# A minibinder against a Luteolibacter LuxR-type protein

The starting design was a 78-residue helical minibinder resting mainly through helices 3 and 4 on an HTH luxR-type domain-containing protein from Luteolibacter. Structures and outcomes alike came from computation, not from an assay.

Target sequence: MNRKREILMEGLCRLIDAQAWLWAAAPSLIPGRQPVYFYHQLGGLGPEQLPAYLKAVEHPDTGEMTLPFIMELQNEKTHLTRRRQQIIPDERFQTSPASKLWEEAGLGPLILSFRPLDRGAISSVGIYRHLDKPQFTQRESKIVHVLLTEVDWLHVDGLPVEESRSLPALSPRCRMVFTQLLHGRSRKQIAADLGLSVHTVNDYVKTLFSHFTVRSTPELLARFRVGDGRDTP

Starting design: MSKELKKELKELAKLLKKAGGKIEPKDVIKFIEEMSENESDPGDKKTLDSIIEILKVFAEYSGGKSFGIVKFLEAIAE

Predicted structure:
Amino acid sequence: MNRKREILMEGLCRLIDAQAWLWAAAPSLIPGRQPVYFYHQLGGLGPEQLPAYLKAVEHPDTGEMTLPFIMELQNEKTHLTRRRQQIIPDERFQTSPASKLWEEAGLGPLILSFRPLDRGAISSVGIYRHLDKPQFTQRESKIVHVLLTEVDWLHVDGLPVEESRSLPALSPRCRMVFTQLLHGRSRKQIAADLGLSVHTVNDYVKTLFSHFTVRSTPELLARFRVGDGRDTP
Amino acid sequence: MSKELKKELKELAKLLKKAGGKIEPKDVIKFIEEMSENESDPGDKKTLDSIIEILKVFAEYSGGKSFGIVKFLEAIAE
């Protein structure tokens, strides 16, 4: 299920010389406010990049720097694709307290491609290049836009229908724990991968159980019906 | 991507556009696979192979969906 998104995004990244990709869904666009993302999948990050990425994406100013794009999406109400330099000036990014965190993650050039979904929800794709590489060109951004506009299933596949309509909010870190559980990772593996204690991971797991009104990891998995690759035809 | 490959992809997009969507995605993929097999430049071969990979996923899941291969190839060849 999520494998077809992964294969397509890996191919796209190779085509445009991008390193990494993120997909996430948010419950609504609220004018003047950051989206709150409830599910995500990512690829192309090394083990040491993932903790730094989480610090960078959770930084409040990362959200603030994205707001002009969110406001544009709210106004246009259509699938939009923009390079970071189209959203905010280079100077704004370079002077941001978040920019050092993005540098620590080894990421720089960025394309955002967001699509409005039903009931004000959004599908959000981020595509990243290594910080030492040139900014994405208009041509590269157009390739992304055309492909992602034409692949409707990418934006909704694997989402529970009810959660996409009445969405509860999860922090980026909580969502990463959620995604790792759905992929069959143990709490110890998640802790190691995210640079967290097992105790902290367990706290996130408790939050997930409360959030989705479930009592166990098997119940959580059953509700979202995420394949682990063993039942793939 | 070389100027030669851009020209070839642009010509392919024109042919597909003239066909009005009557060419099956599997046949477009096969044509690009032949281009890749005959390609000697490693960078151009990587580009063609990436396109093939994307189109295979798109074709597998394209039942009832909008056809966008022409627009995709046009964007790449720009």

On binder helix 3, S50, I54, V57, F58 and Y61 covered a largely nonpolar patch that included target L8, G11, L15, L147 and W153. On helix 4, F72, A75 and I76 extended the interface toward target I143. Binder E53 and E78 formed salt bridges with target R14 and K142, respectively.

## Helix 3 and the nonpolar patch

The first variant, S50N+I54T+V57D, replaced the residues lying against target L15 (S50), G11 and L147 (I54), and K4, I7, L8 and W153 (V57). It was predicted to impair binding severely, and no reliable complex emerged. Polar groups, especially a charged aspartate, were probably costly to bury here.

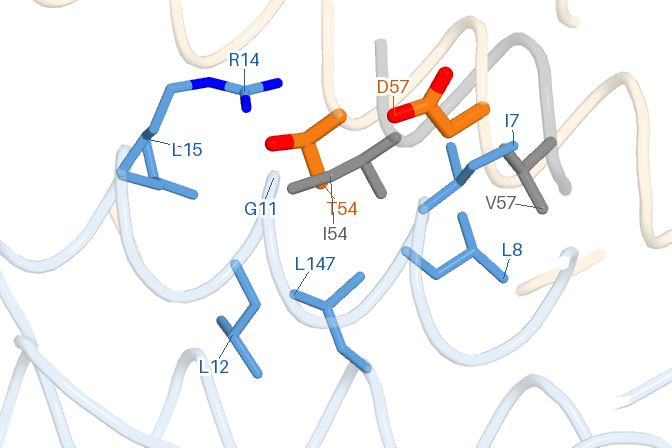
I54T and V57D near target I7, L8, G11 and L147, with old side chains gray, new ones orange and target residues blue. These views use one predicted model apiece and draw its polar contacts as dashes; only those that persist from model to model count as bonds in the text.

S50N+I54K+Y61F changed the same contacts at 50 and 54, along with the tyrosine touching target K4 and W153. This too was expected to hurt badly, leaving the binder's placement uncertain. A long, charged lysine facing target G11 was the likeliest problem.

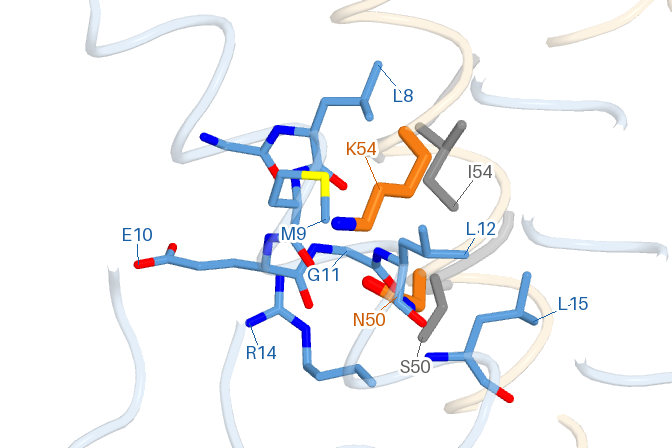
I54K and S50N, overlaid on the earlier design's pose, near target G11, R14 and L15.

In M1G+V57L+K65L, the original M1 grazed target R139, V57 sat against target I7, L8 and W153, and K65 had no stable partner. Binding was predicted to weaken, with no dependable pose. Leucine may have been too long for the space at 57.

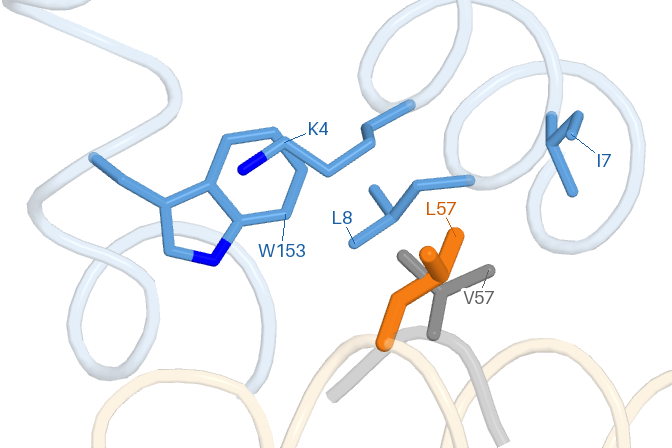
V57L beside target K4, I7, L8 and W153.

F58L+I76V shortened two hydrophobic side chains: F58 had rested on target E150 and V151, and I76 on target L15 and I143. The pair was predicted to improve binding and became the running best. L58 now met target L147, and binder I54 gained target L8. V76 kept its predecessor's contacts, including a backbone hydrogen bond to target R139. Less bulk perhaps let helix 3 settle closer, though neither substitution was tried alone.

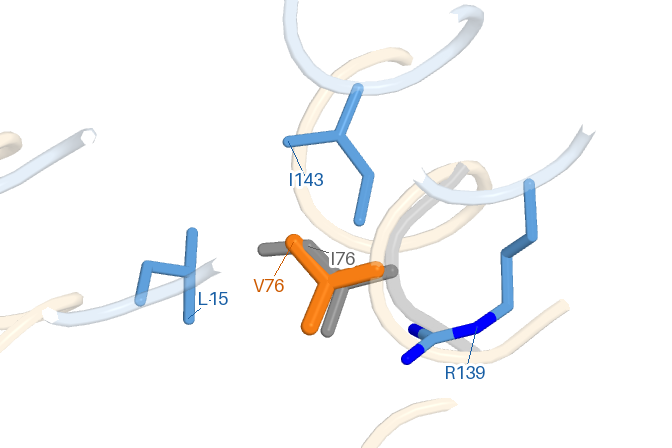
I76V beside target L15, R139 and I143.

## The rim around target W153, E150 and R14

S62M+K71L altered two peripheral residues, S62 brushing target W153 and K71 brushing target V146 and E150. The variant was expected to hurt. M62 found no lasting contact, L71 stayed marginal, and binder I54 lost target L8. Removing a positive charge near target E150 may have contributed.

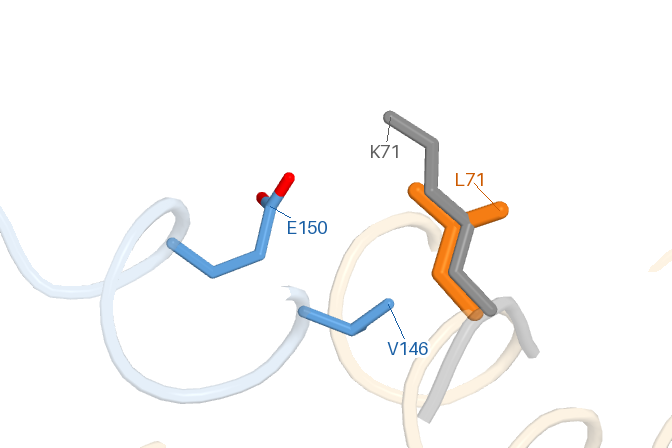
K71L near target V146 and E150.

E53T+V57L replaced the salt-bridge partner of target R14 and the valine against target I7, L8 and W153. Impaired binding was predicted. T53 only skimmed target I7 and R14, while L57 traded target W153 for K4. The bridge had apparently been given up without useful packing in return.

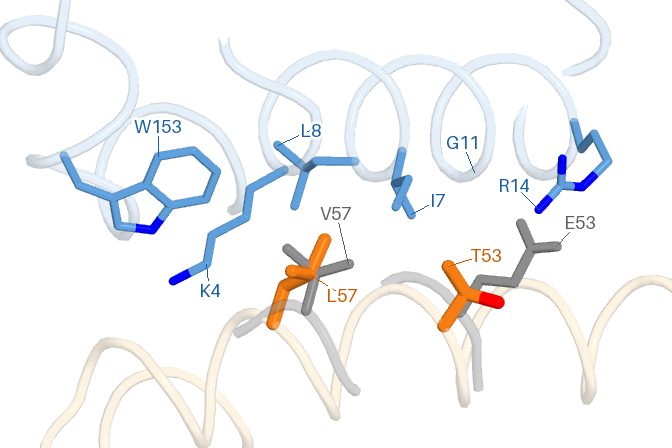
V57L and E53T near target K4, I7, L8, R14 and W153.

V57L+G68Q combined the same valine replacement with a side chain at G68, which had hardly reached target E150. It was expected to hurt greatly. Yet L57 touched target K4, I7, L8 and W153, and Q68 lay against target E150, so the contacts did not explain the loss. V57L, shared with two earlier setbacks, was the main suspect.

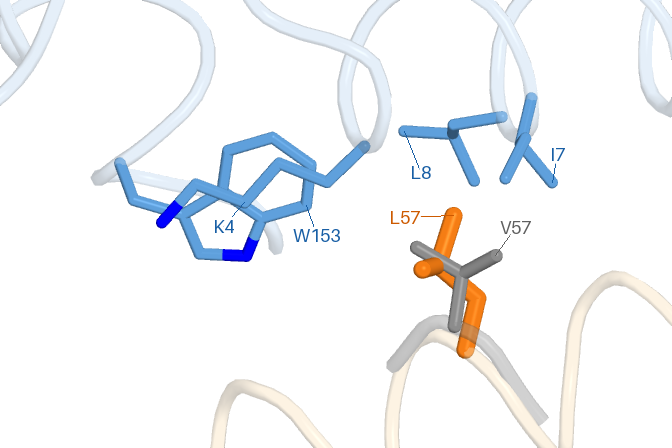
V57L among target K4, I7, L8 and W153.

## Helix 4 along target L15, L147 and E150

G68F+F72I put a ring at the glycine near target E150 and removed the ring resting on target L15 and L147. Predicted binding fell sharply. F68 made no persistent contact, and I72 only brushed target V146 and L147. Binder K71 gained target E150, but L58 lost target L147 and A75 lost target K142. Isoleucine probably lacked the reach of phenylalanine.

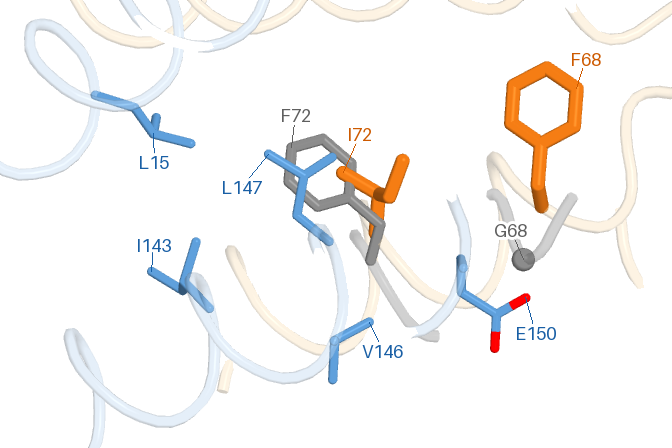
F72I and G68F near target L15, V146, L147 and E150.

K65I+F72L+E78A changed the noncontacting K65, the same F72, and E78, which touched target R139 and paired with target K142. The combination was predicted to impair binding heavily. I65 remained unengaged, L72 merely grazed target I143 and V146, and A78 could form no salt bridge. Binder A75 also lost target V146. Binder K6 no longer lay near the like-charged target R139, but that evidently could not offset the looser packing.

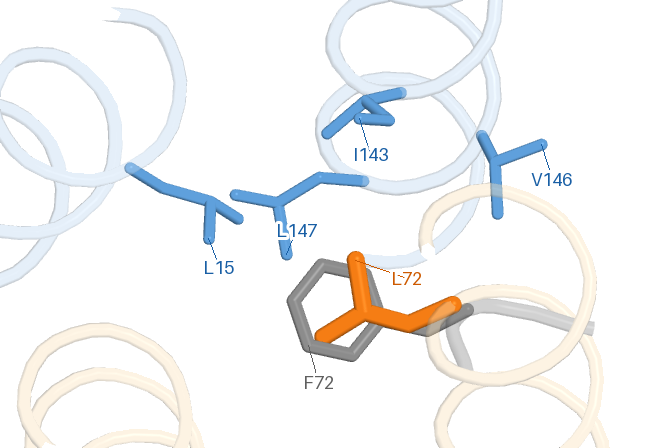
F72L near target L15, I143, V146 and L147.

K46F+F67Y+F72Y involved K46, which skimmed target R14, F67, which had no steady partner, and again the ring on target L15 and L147. The variant was expected to hurt badly and gave no trustworthy pose. A hydroxyl at 72 may have been hard to accommodate among the target's leucines.

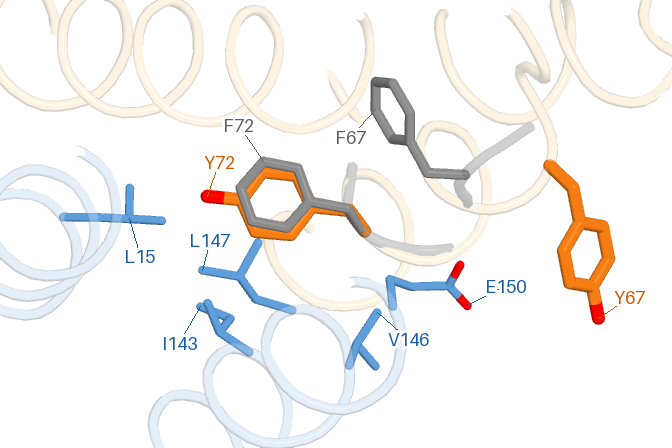
F72Y and F67Y near target L15, V146, L147 and E150.

I29V+E34D+G68I changed two helix 2 residues without stable target contacts and the glycine close to target E150. It was expected to help and became the running best. V29 and D34 stayed out of the interface, whereas I68 packed against target E150 and binder I54 gained target L12. Isoleucine plausibly filled a gap, although glutamine had also reached that glutamate, and indirect effects from helix 2 could not be excluded.

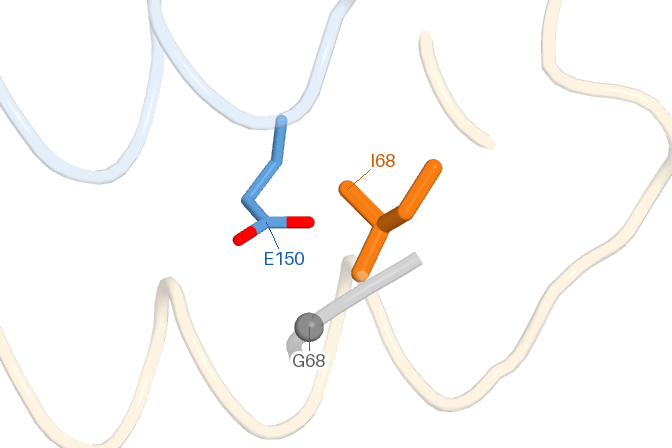
G68I beside target E150.

## The central patch and the binder's C-terminal end

V57T+L58A+A75G altered V57 on target I7, L8 and W153, L58 on target L147, and A75 on target I143 and V146. A large loss of binding was predicted. T57 exchanged target I7 for K4, while A58 and G75 made only glancing contacts. Nonpolar packing had probably become too thin, and glycine may also have loosened helix 4.

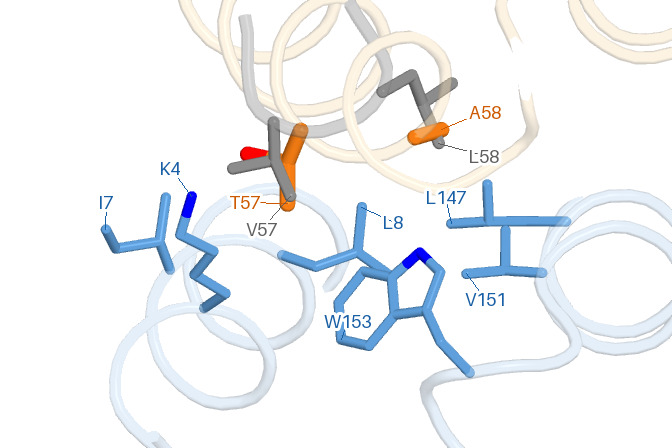
V57T and L58A near target I7, L8, L147 and W153.

F67V+E78M replaced a ring that grazed target E150 and the glutamate paired with target K142. Predicted binding was essentially unchanged, so the running best stayed. V67 had no stable contact, and M78 lay against target R139 and K142. Packing along those long side chains may have compensated for the lost salt bridge.

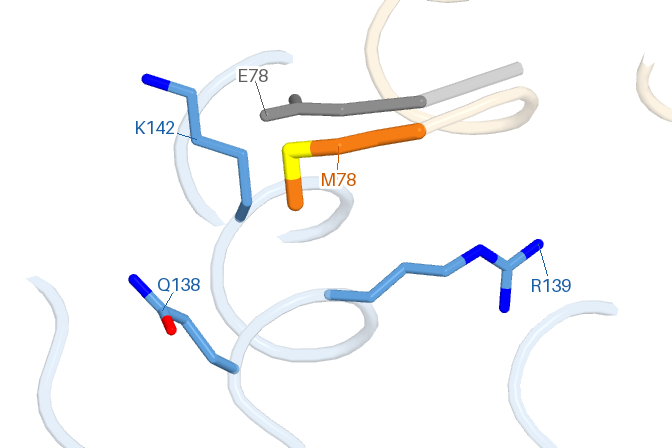
E78M near target Q138, R139 and K142.

E53A+F72Y removed the bridge to target R14 and added a hydroxyl to the ring on target L15 and L147. It was predicted to impair binding severely, with no reliable placement. This repeated the earlier result with F72Y and strengthened the suspicion against tyrosine, though A53 may have shared the blame.

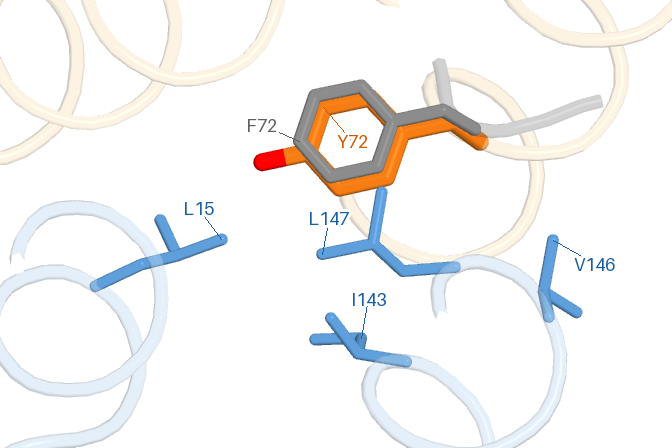
F72Y near target L15, I143, V146 and L147.

K6D+S62V+F72L reversed a positive charge near target R139, replaced a serine now hydrogen-bonded to target W153, and changed the ring on target L15 and L147. The variant was expected to hurt greatly. D6 did form a salt bridge with target R139, and V62 packed on target W153. However, L72 again only skimmed target I143 and V146, and binder I54 lost target L12. A new charge pair apparently could not make up for the missing ring.

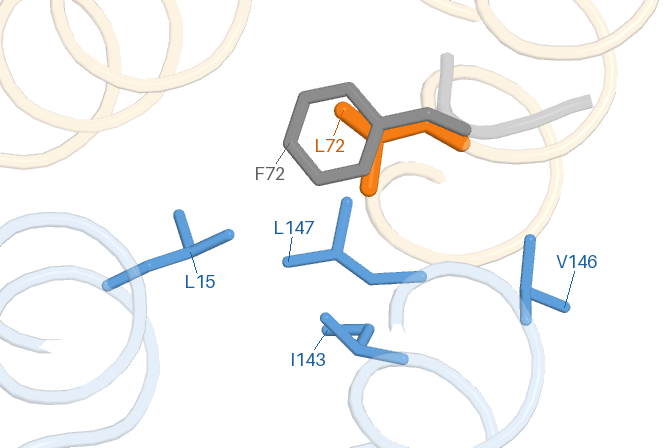
F72L beside target L15, I143, V146 and L147.

## Side chains facing target I143, L147 and G11

L58V+A75E shortened the leucine on target L147 and charged the alanine on target I143 and V146. Binding was predicted to suffer badly. V58 barely reached its neighbors, and E75 lay against target K142, I143 and V146 without forming a salt bridge. Binder I54 lost target L8, and binder E78 lost its bridge to target K142. Valine was probably too short, and glutamate too polar for its surroundings.

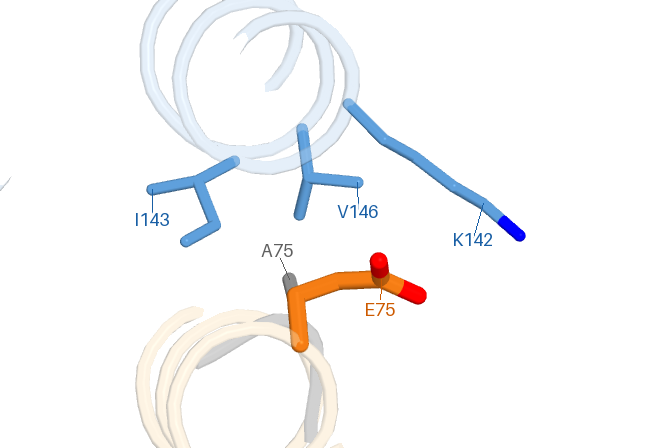
A75E beside target K142, I143 and V146.

E53I+L55A replaced the glutamate paired with target R14 and a leucine with no steady target contact. It was predicted to improve binding and became the running best. I53 packed on target G11 and R14, while A55 stayed clear. Isoleucine could plausibly cover the glycine and the arginine's aliphatic stem, where the smaller threonine and alanine could not, though L55A may also have contributed.

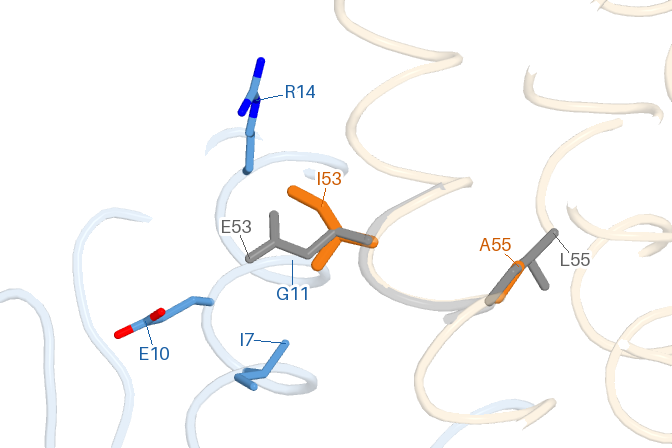
E53I and L55A near target I7, E10, G11 and R14.

## The resulting interface

The overall best design carried I29V+E34D+E53I+L55A+F58L+G68I+I76V. It had a confidently modelled interface and was predicted to bind far better than the start.

Final design: MSKELKKELKELAKLLKKAGGKIEPKDVVKFIEDMSENESDPGDKKTLDSIIIIAKVLAEYSGGKSFIIVKFLEAVAE

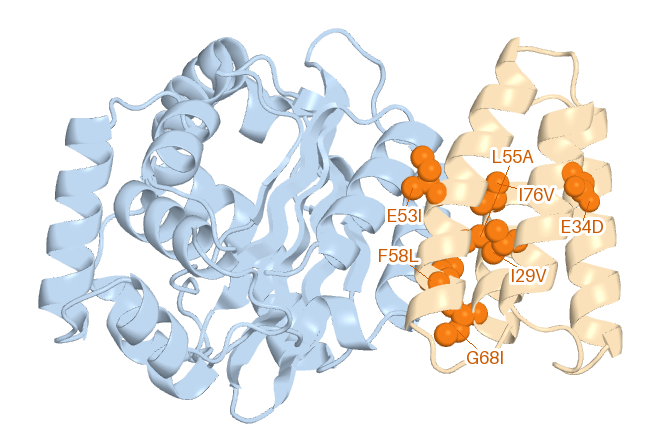
The whole final complex, with the target pale blue, the binder pale orange and side chains that differ from the start as orange spheres.

The predictions favored closely fitted hydrophobic side chains, although every variant combined substitutions, so individual preferences remained inferences. The clearest was phenylalanine at binder 72, spanning target L15 and L147: every variant with isoleucine, leucine or tyrosine there fared much worse. Helix 3 favored I54 over target L8, G11 and L12, a compact V57 against target I7, L8 and W153, and a medium-sized L58 on target L147. Binder Y61 lay on target K4 and W153, while small nonpolar A75 and V76 covered target I143.

At the rim, the favored design placed isoleucine at 53 against target G11 and R14, and at 68 against target E150. It kept binder K71 paired with target E150 and E78 with target K142, although methionine was tolerated at 78. The predictions argued against polar or charged residues at 54, 57 and 75, leucine at 57, anything shorter than leucine at 58, and giving up central packing for a peripheral salt bridge.